# Substitutions in an antibody Fv modelled against a META domain-containing protein

The target is a META domain-containing protein from Aquimarina, possibly a single domain of it.

Target sequence (residues unprefixed): MGGIRIITIIFATVFMSCHIHAQIDAKLIGKWSLIKIEDSLDTISPPKTANYELIISDTTFSFSVGVNTCGYAAKTIKNTIIGAFAHCTEACCDDKVWKHFEKINYQGDFSLEDDGNTLIIVNQSGKVYLQKID

Starting Fv (heavy chain H:, light chain L:, each numbered sequentially): VH: QVQLVQSGAEVKKPGSSVKVSCKASGGSFRDVIISWVRQAPGQGLEWMGSILVRYDLPNYAQKFQGRVTITADESTSTAYMELSSLRSEDTAVYYCARGNENYFDHWGQGTLVTVSS VL: DIQMTQSPSSVSASVGDRVTITCRASQGVYKGVNWYQQKPGKAPKLLIYATKNLESGVPSRFSGSGSGTDFTLTISSLQPEDFATYYCQQGGMAGTFGQGTKVEIK

Co-folded model of the target and the binder:
Amino acid sequence: MGGIRIITIIFATVFMSCHIHAQIDAKLIGKWSLIKIEDSLDTISPPKTANYELIISDTTFSFSVGVNTCGYAAKTIKNTIIGAFAHCTEACCDDKVWKHFEKINYQGDFSLEDDGNTLIIVNQSGKVYLQKID
Amino acid sequence: QVQLVQSGAEVKKPGSSVKVSCKASGGSFRDVIISWVRQAPGQGLEWMGSILVRYDLPNYAQKFQGRVTITADESTSTAYMELSSLRSEDTAVYYCARGNENYFDHWGQGTLVTVSS
Amino acid sequence: DIQMTQSPSSVSASVGDRVTITCRASQGVYKGVNWYQQKPGKAPKLLIYATKNLESGVPSRFSGSGSGTDFTLTISSLQPEDFATYYCQQGGMAGTFGQGTKVEIK
Repeated sequence: MGGIRIITIIFATVFMSCHIHAQIDAKLIGKWSLIKIEDSLDTISPPKTANYELIISDTTFSFSVGVNTCGYAAKTIKNTIIGAFAHCTEACCDDKVWKHFEKINYQGDFSLEDDGNTLIIVNQSGKVYLQKID
Repeated sequence: QVQLVQSGAEVKKPGSSVKVSCKASGGSFRDVIISWVRQAPGQGLEWMGSILVRYDLPNYAQKFQGRVTITADESTSTAYMELSSLRSEDTAVYYCARGNENYFDHWGQGTLVTVSS
Repeated sequence: DIQMTQSPSSVSASVGDRVTITCRASQGVYKGVNWYQQKPGKAPKLLIYATKNLESGVPSRFSGSGSGTDFTLTISSLQPEDFATYYCQQGGMAGTFGQGTKVEIK
């Protein structure tokens, strides 16, 4: 009488997780304060009387540039912030609040330091330093 | 020589989804923005969303957020718009358009989507 | 969101007439407005971008002007091929369209 050889294959139970690829790296989400912008020649900081906040959501960046607020859709690819579809309010006179307002740029290669409390973005303006607010 | 050729007309039931294609030719596909604009019968133009093809970065009108998905396939130079949870008021001609962040300089021929029971 | 309101909703005009269409934004627009022409059964066609710039191949009888919240499309001498519906659009983000203005033969 021939026997049937039964091979028991133990399959590890794999939870079917929904692989939602976050558009923006979760470590960036929150509120940040612009501290300084450094290039090879200069360090510039916003005036003490102005408060330049960057708000990062799961899909957007939103930030002040003096009297105006700007926003764009954003995505992180590895350690790079990519933005598009930029829009701003169009009130006069951002240069009167801070003469270097055009140097504000939150796109480029990023790194986190100080246990995720310091965000550094490297771009055409140089190194943009931000501090986590919350 | 820039051309946008869309997929054919569709008839759908309420609660289903539709996916419209837009094949581009005659220019760089990677460096453009593809947008989707619909027009209900006898109505005006309604922007639904756009995609920056190079980075697969979409931007959706608030009205359609959660129902619309816009994608692009560089290997076939084809963009797609998928609209879910269809209802009768989604009956429209759906246009794809090529352009930049400011305006649309080329338009597809349109795709009629009819939602009826 | 910015709302774009066109006026008039329609205009009845004769060949040779000067036609003016206005577009009002609920607040200042980022990069001005764009203007599109649409004929029945056809896709829209870009006429003017960034308020006043004619798209290549658009006849010089079309012009755009305006600033802030108030914008105008003008056809200086209406031609038979100009009977169509015209849409303004908020520039930038491929934003909101006006409701359209139909230019009809009188």

All structures and outcomes described here are computed predictions, and none has been verified by measurement.

Step 1. L:K31Y ranks far lower than the starting design and is discarded. L:Lys31, in CDR-L1, only grazes the target's Glu90. With tyrosine there, the Fv has no reliable predicted placement, a setback that so faint an original contact does not explain.

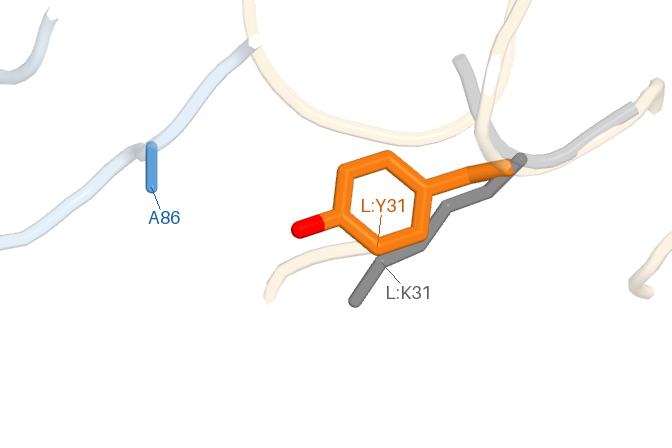
L:K31Y overlaid on the earlier pose near Ala86, with the old side chain gray, the new one orange and target residues blue. In every panel, a dashed line is a polar contact in that particular model; the description keeps to bonds found in a majority of the models.

Step 2. H:R30S is computed to be favorable and gives the best design so far. Neither arginine nor serine at this CDR-H1 position holds a lasting contact with the target. Elsewhere, L:Tyr30 gains packing against Glu90, so the benefit may be indirect.

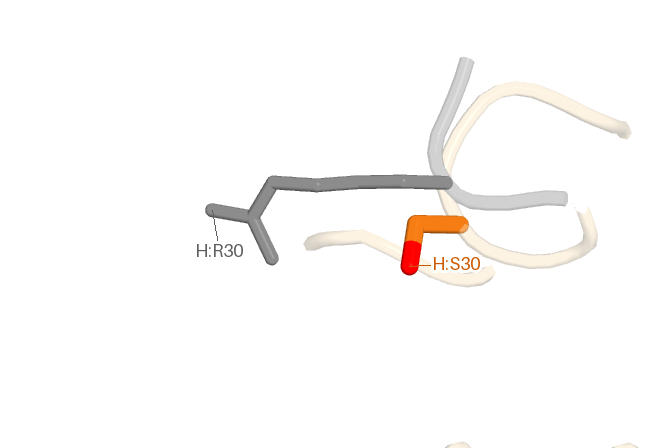
H:R30S, with no target residue near enough to be drawn.

Step 3. With L:V29L + L:Y30K, predicted affinity falls sharply, and neither is kept. In CDR-L1, L:Val29 brushes Glu90, while L:Tyr30 rests against that residue and hydrogen-bonds to it through the backbone. The variant cannot be placed with confidence, and the pairing obscures each substitution's share of the loss.

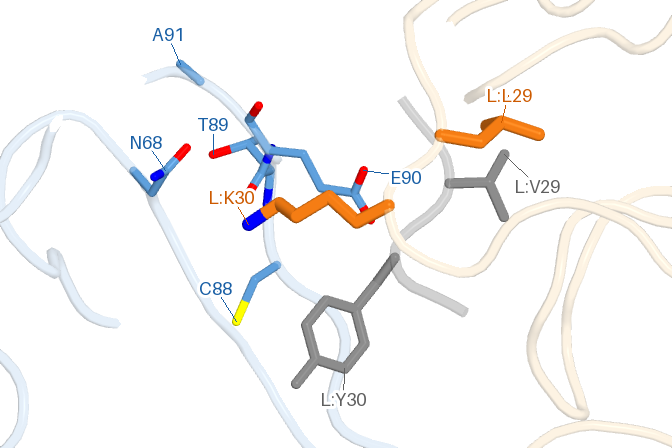
L:V29L + L:Y30K overlaid on the earlier pose, with Asn68, Cys88, Thr89, Glu90 and Ala91.

Step 4. L:V29L alone ranks lower and is dropped. Leucine, one carbon larger than valine, makes the same marginal contact with Glu90, leaving the cause unclear. The milder loss suggests that L:Y30K adds to the damage in step 3.

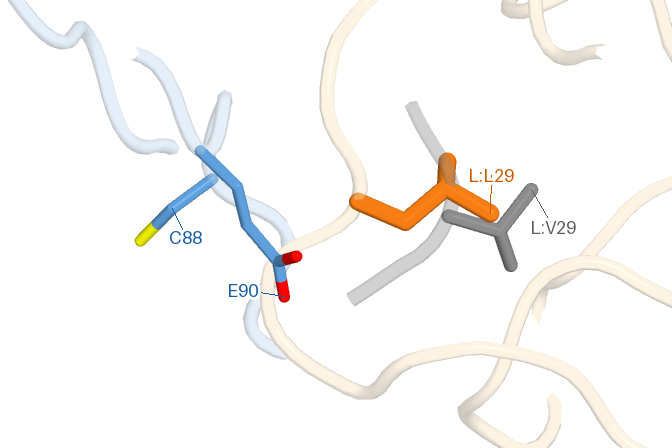
L:V29L beside Cys88 and Glu90.

Step 5. H:Y55W + L:Y30N + L:G92Y is computed to be strongly unfavorable and is set aside. Beforehand, H:Tyr55 of CDR-H2 lies against Ile77 and Ile82, its backbone hydrogen-bonded to Lys75. L:Tyr30 engages Glu90, and L:Gly92 of CDR-L3 skims Ala86. Afterward, no dependable pose emerges. The larger side chains at H:55 and L:92 may crowd the interface, but no single substitution can be blamed.

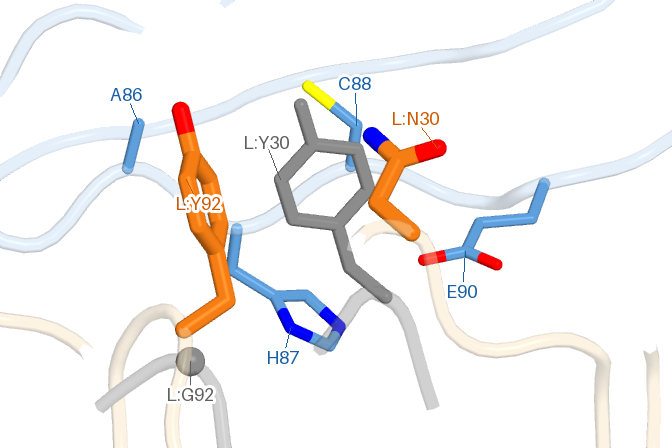
L:Y30N + L:G92Y with Ala86, His87, Cys88 and Glu90.

Step 6. Predicted affinity rises with H:I33V + H:P58L + L:Y30K, and all three are carried forward. In CDR-H1, the smaller H:Val33 preserves isoleucine's packing against Phe85. In CDR-H2, H:Pro58 has only glancing contacts with Gln23, Ala73 and Phe85, whereas H:Leu58 makes a backbone hydrogen bond to Gln23, and its neighbor H:Leu57 now reaches Phe85. L:Lys30 gives up tyrosine's hold on Glu90, merely brushing it and Cys88. Replacing proline frees a backbone amide and may let CDR-H2 settle, although that effect is not isolated.

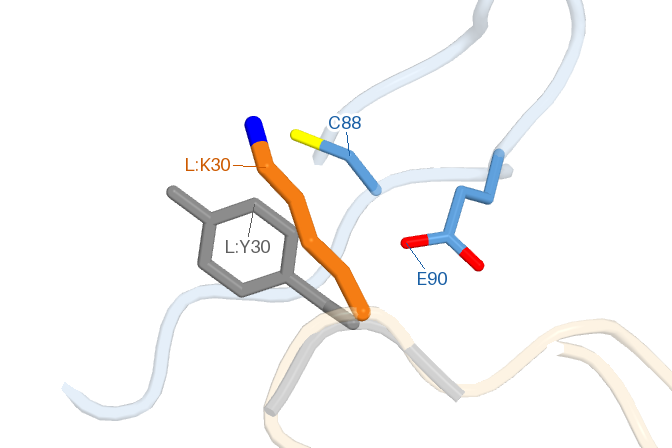
L:Y30K near Cys88 and Glu90.

Step 7. H:L57I + H:L58I + L:Q27K ranks lower, leaving the best design so far unchanged. H:Ile57 lacks leucine's contacts with Ala74 and Gly83, and H:Ile58 loses the bond to Gln23. Nearby, H:Asp56 loses its salt bridge and backbone hydrogen bond to Lys75, and H:Asn59 leaves Ala73. Adjacent β-branched residues, bulky close to the backbone, may distort CDR-H2. Several gains fail to compensate: L:Lys27 in CDR-L1 meets Thr89 more fully than glutamine does, L:Gly28 bonds to the Glu90 backbone, H:Leu52 reaches Ala84, and L:Met93 reaches Phe85.

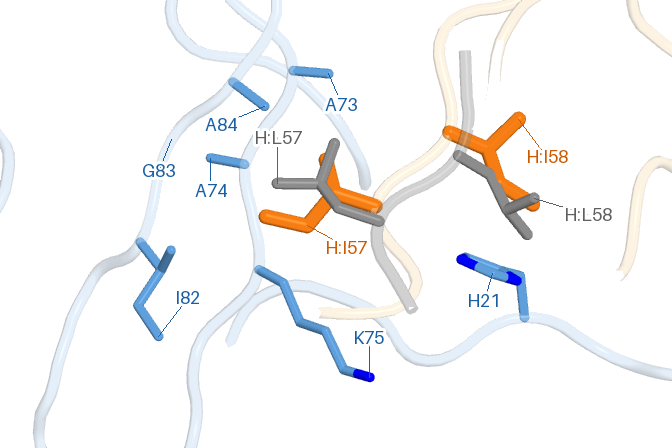
H:L57I + H:L58I with His21, Ala73, Ala74, Lys75, Ile82, Gly83 and Ala84.

Step 8. H:L57Y causes a steep fall in predicted affinity and is rejected. H:Leu57 covers a largely nonpolar patch formed by the strand segments Ala73 to Lys75 and Ile82 to Phe85. The tyrosine variant yields no trustworthy pose, plausibly because a rigid, hydroxyl-tipped ring cannot fit where leucine sits.

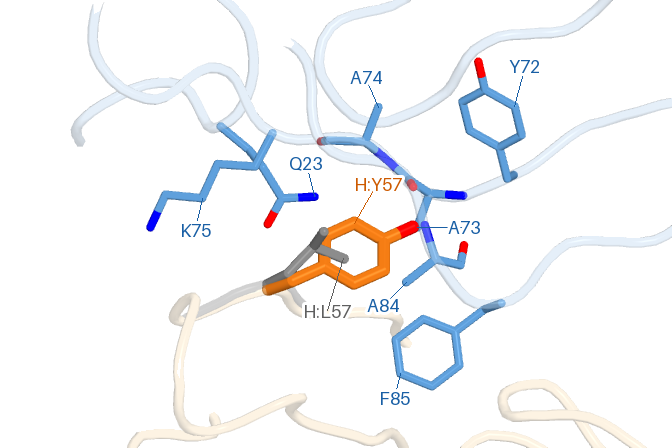
H:L57Y overlaid on the earlier pose, with Gln23, Tyr72 to Lys75, Ala84 and Phe85.

Step 9. L:K31P + L:G95M ranks higher and becomes the best design so far. L:Lys31 grazes Ala86, while proline makes no lasting contact. In CDR-L3, L:Met95 packs against Phe85, which glycine does not reach, and L:Met93 gains contacts with Thr60, Gly71 and Tyr72. A flexible nonpolar side chain against the phenyl ring is a likely benefit, though proline may also help by stiffening CDR-L1.

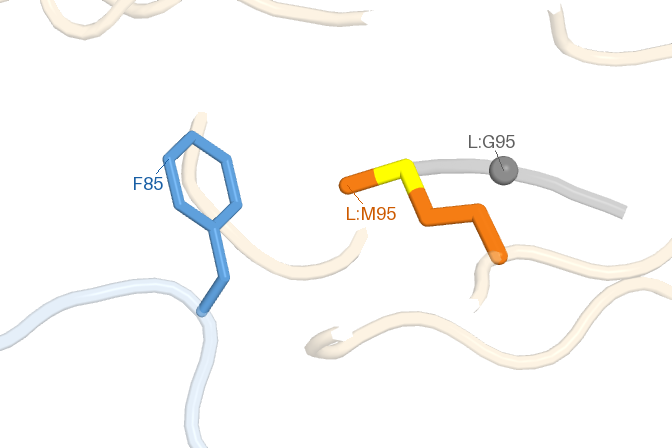
L:G95M next to Phe85.

Step 10. H:S50R + L:G28A + L:G92R is computed to be unfavorable and is not retained. H:Arg50 in CDR-H2 contacts Phe85, as serine does. L:Arg92 replaces glycine's faint contacts with packing against His87 and a hydrogen bond to the Cys88 backbone. However, L:Ala28 loses glycine's backbone pairing with Glu90, L:Met93 loses its own with Phe85, L:Met95 leaves Phe85, and H:Glu101 leaves Ala84. The new contacts appear to be worth less than those displaced.

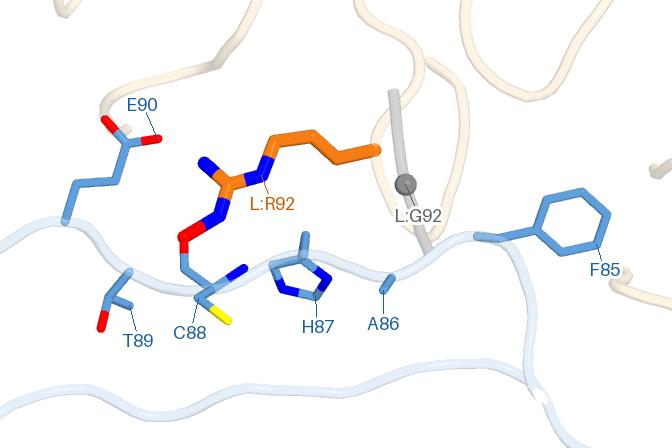
L:G92R alongside Phe85, Ala86, His87, Cys88, Thr89 and Glu90.

Step 11. L:V29L + L:P31F + L:T51A leaves predicted affinity about level and is not adopted. L:Val29 lightly touches His87, Cys88 and Glu90, and leucine only Glu90. L:Phe31 just reaches Ala86, while L:51 in CDR-L2 has no stable contact as either residue. These peripheral changes fit a neutral result, although opposing effects could cancel.

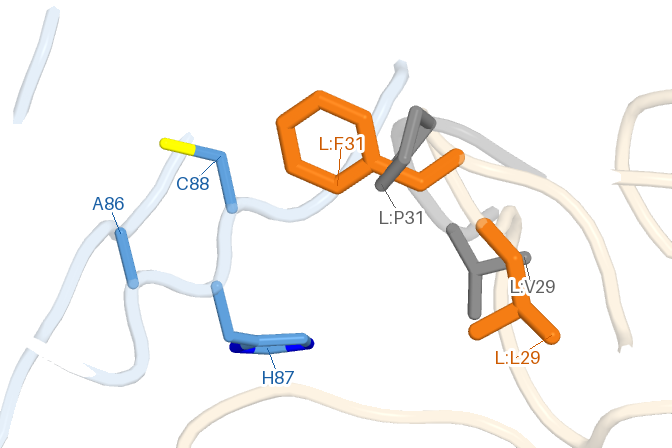
L:V29L + L:P31F with Ala86, His87 and Cys88.

Step 12. L:P31Y ranks about the same, so proline stays. Tyrosine adds a slight contact with Ala86, and H:Leu57 gains Gly83, but L:Lys30 loses its packing against Glu90. Since tyrosine here is so costly in step 1, its effect seems to depend on the surrounding sequence.

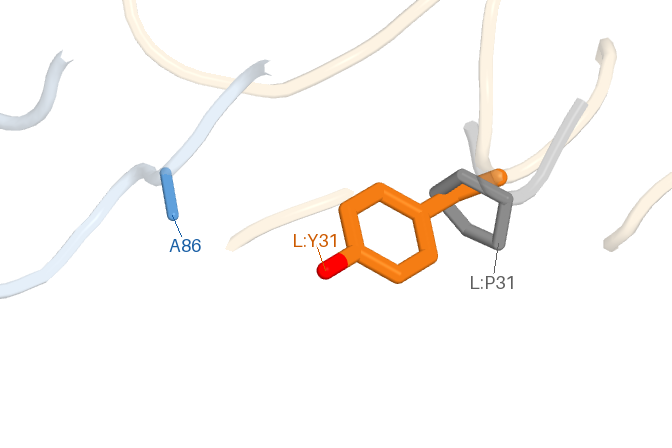
L:P31Y near Ala86.

Step 13. H:E101D + L:Q27T + L:G91T is computed to be roughly neutral and is not carried forward. In CDR-H3, the shorter H:Asp101 keeps glutamate's packing against Phe85 and its hydrogen bond to that residue's backbone, but no longer rests on Ala84. Before and after, L:27 only skims Thr89, as L:91 in CDR-L3 does His87. H:Leu57 gains Gly83. Preserving the carboxylate's interaction may be why little changes.

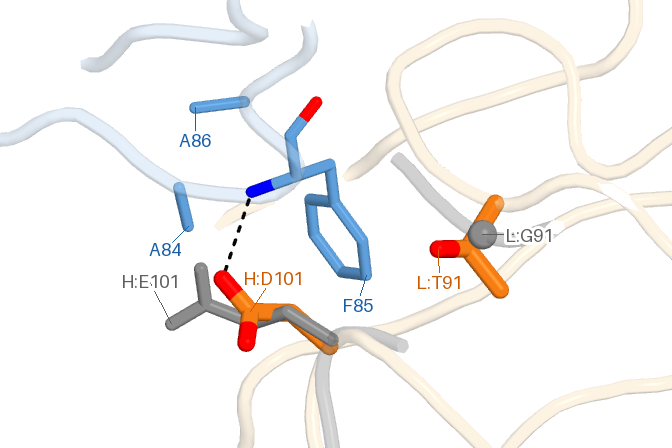
H:E101D + L:G91T with Ala84, Phe85 and Ala86.

Step 14. With L:V29L alone, predicted affinity rises, and the substitution is kept. Where valine brushes His87, Cys88 and Glu90, leucine packs against His87 and Thr89. H:Leu57 also gains Gly83, and L:Met93 gains packing against Phe85. The same substitution ranks lower in step 4, which suggests that the intervening changes position CDR-L1 so that leucine's extra reach becomes useful.

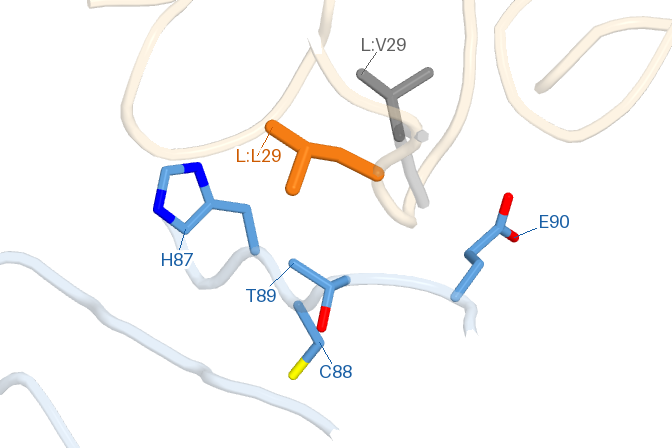
L:V29L with His87, Cys88, Thr89 and Glu90, the old binder overlaid on the new pose.

The best design overall is that of step 14, carrying H:R30S + H:I33V + H:P58L + L:V29L + L:Y30K + L:K31P + L:G95M. It ranks far higher than the starting design, and its interface is predicted with confidence.

Final Fv: VH: QVQLVQSGAEVKKPGSSVKVSCKASGGSFSDVVISWVRQAPGQGLEWMGSILVRYDLLNYAQKFQGRVTITADESTSTAYMELSSLRSEDTAVYYCARGNENYFDHWGQGTLVTVSS VL: DIQMTQSPSSVSASVGDRVTITCRASQGLKPGVNWYQQKPGKAPKLLIYATKNLESGVPSRFSGSGSGTDFTLTISSLQPEDFATYYCQQGGMAMTFGQGTKVEIK

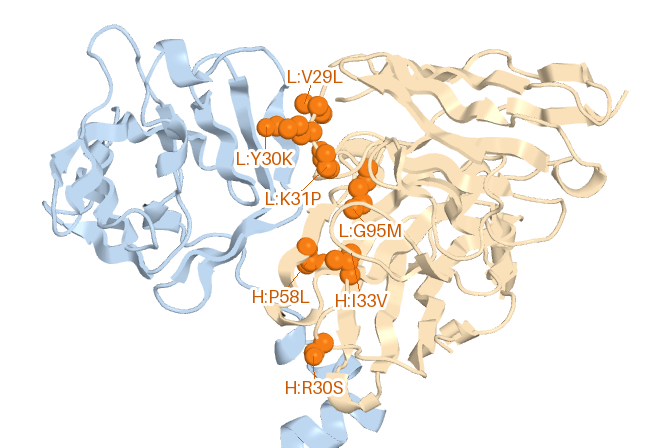
The whole final complex, with the target pale blue, the binder pale orange and side chains that differ from the start as orange spheres.

The predictions favor a binder that surrounds the target's Phe85 with mostly nonpolar side chains: H:Val33, H:Leu52, H:Leu57, L:Met93 and L:Met95, supported by the small polar H:Ser50 and H:Asn59. A carboxylate at H:101, either glutamate or aspartate, bonds to the Phe85 backbone. The neighboring strand surface is best served by leucine at H:57, with H:Tyr55 over Ile77 and Ile82 and the backbones of H:Tyr55 and H:Asp56 bonded to Lys75. Along His87 to Glu90, the model favors backbone pairing through L:Gly28 and L:Lys30, with packing from L:Gln27 and, once the other substitutions are present, L:Leu29.

The predictions argue against tyrosine at H:57 and show no gain from aromatic residues at L:31. Paired isoleucines at H:57 and H:58, and larger residues at H:50, H:55, L:28 or L:92, also warrant caution, though they appear only in combinations. New contacts that come at the expense of existing backbone hydrogen bonds and the packing around Phe85 tend to be a poor trade in the model.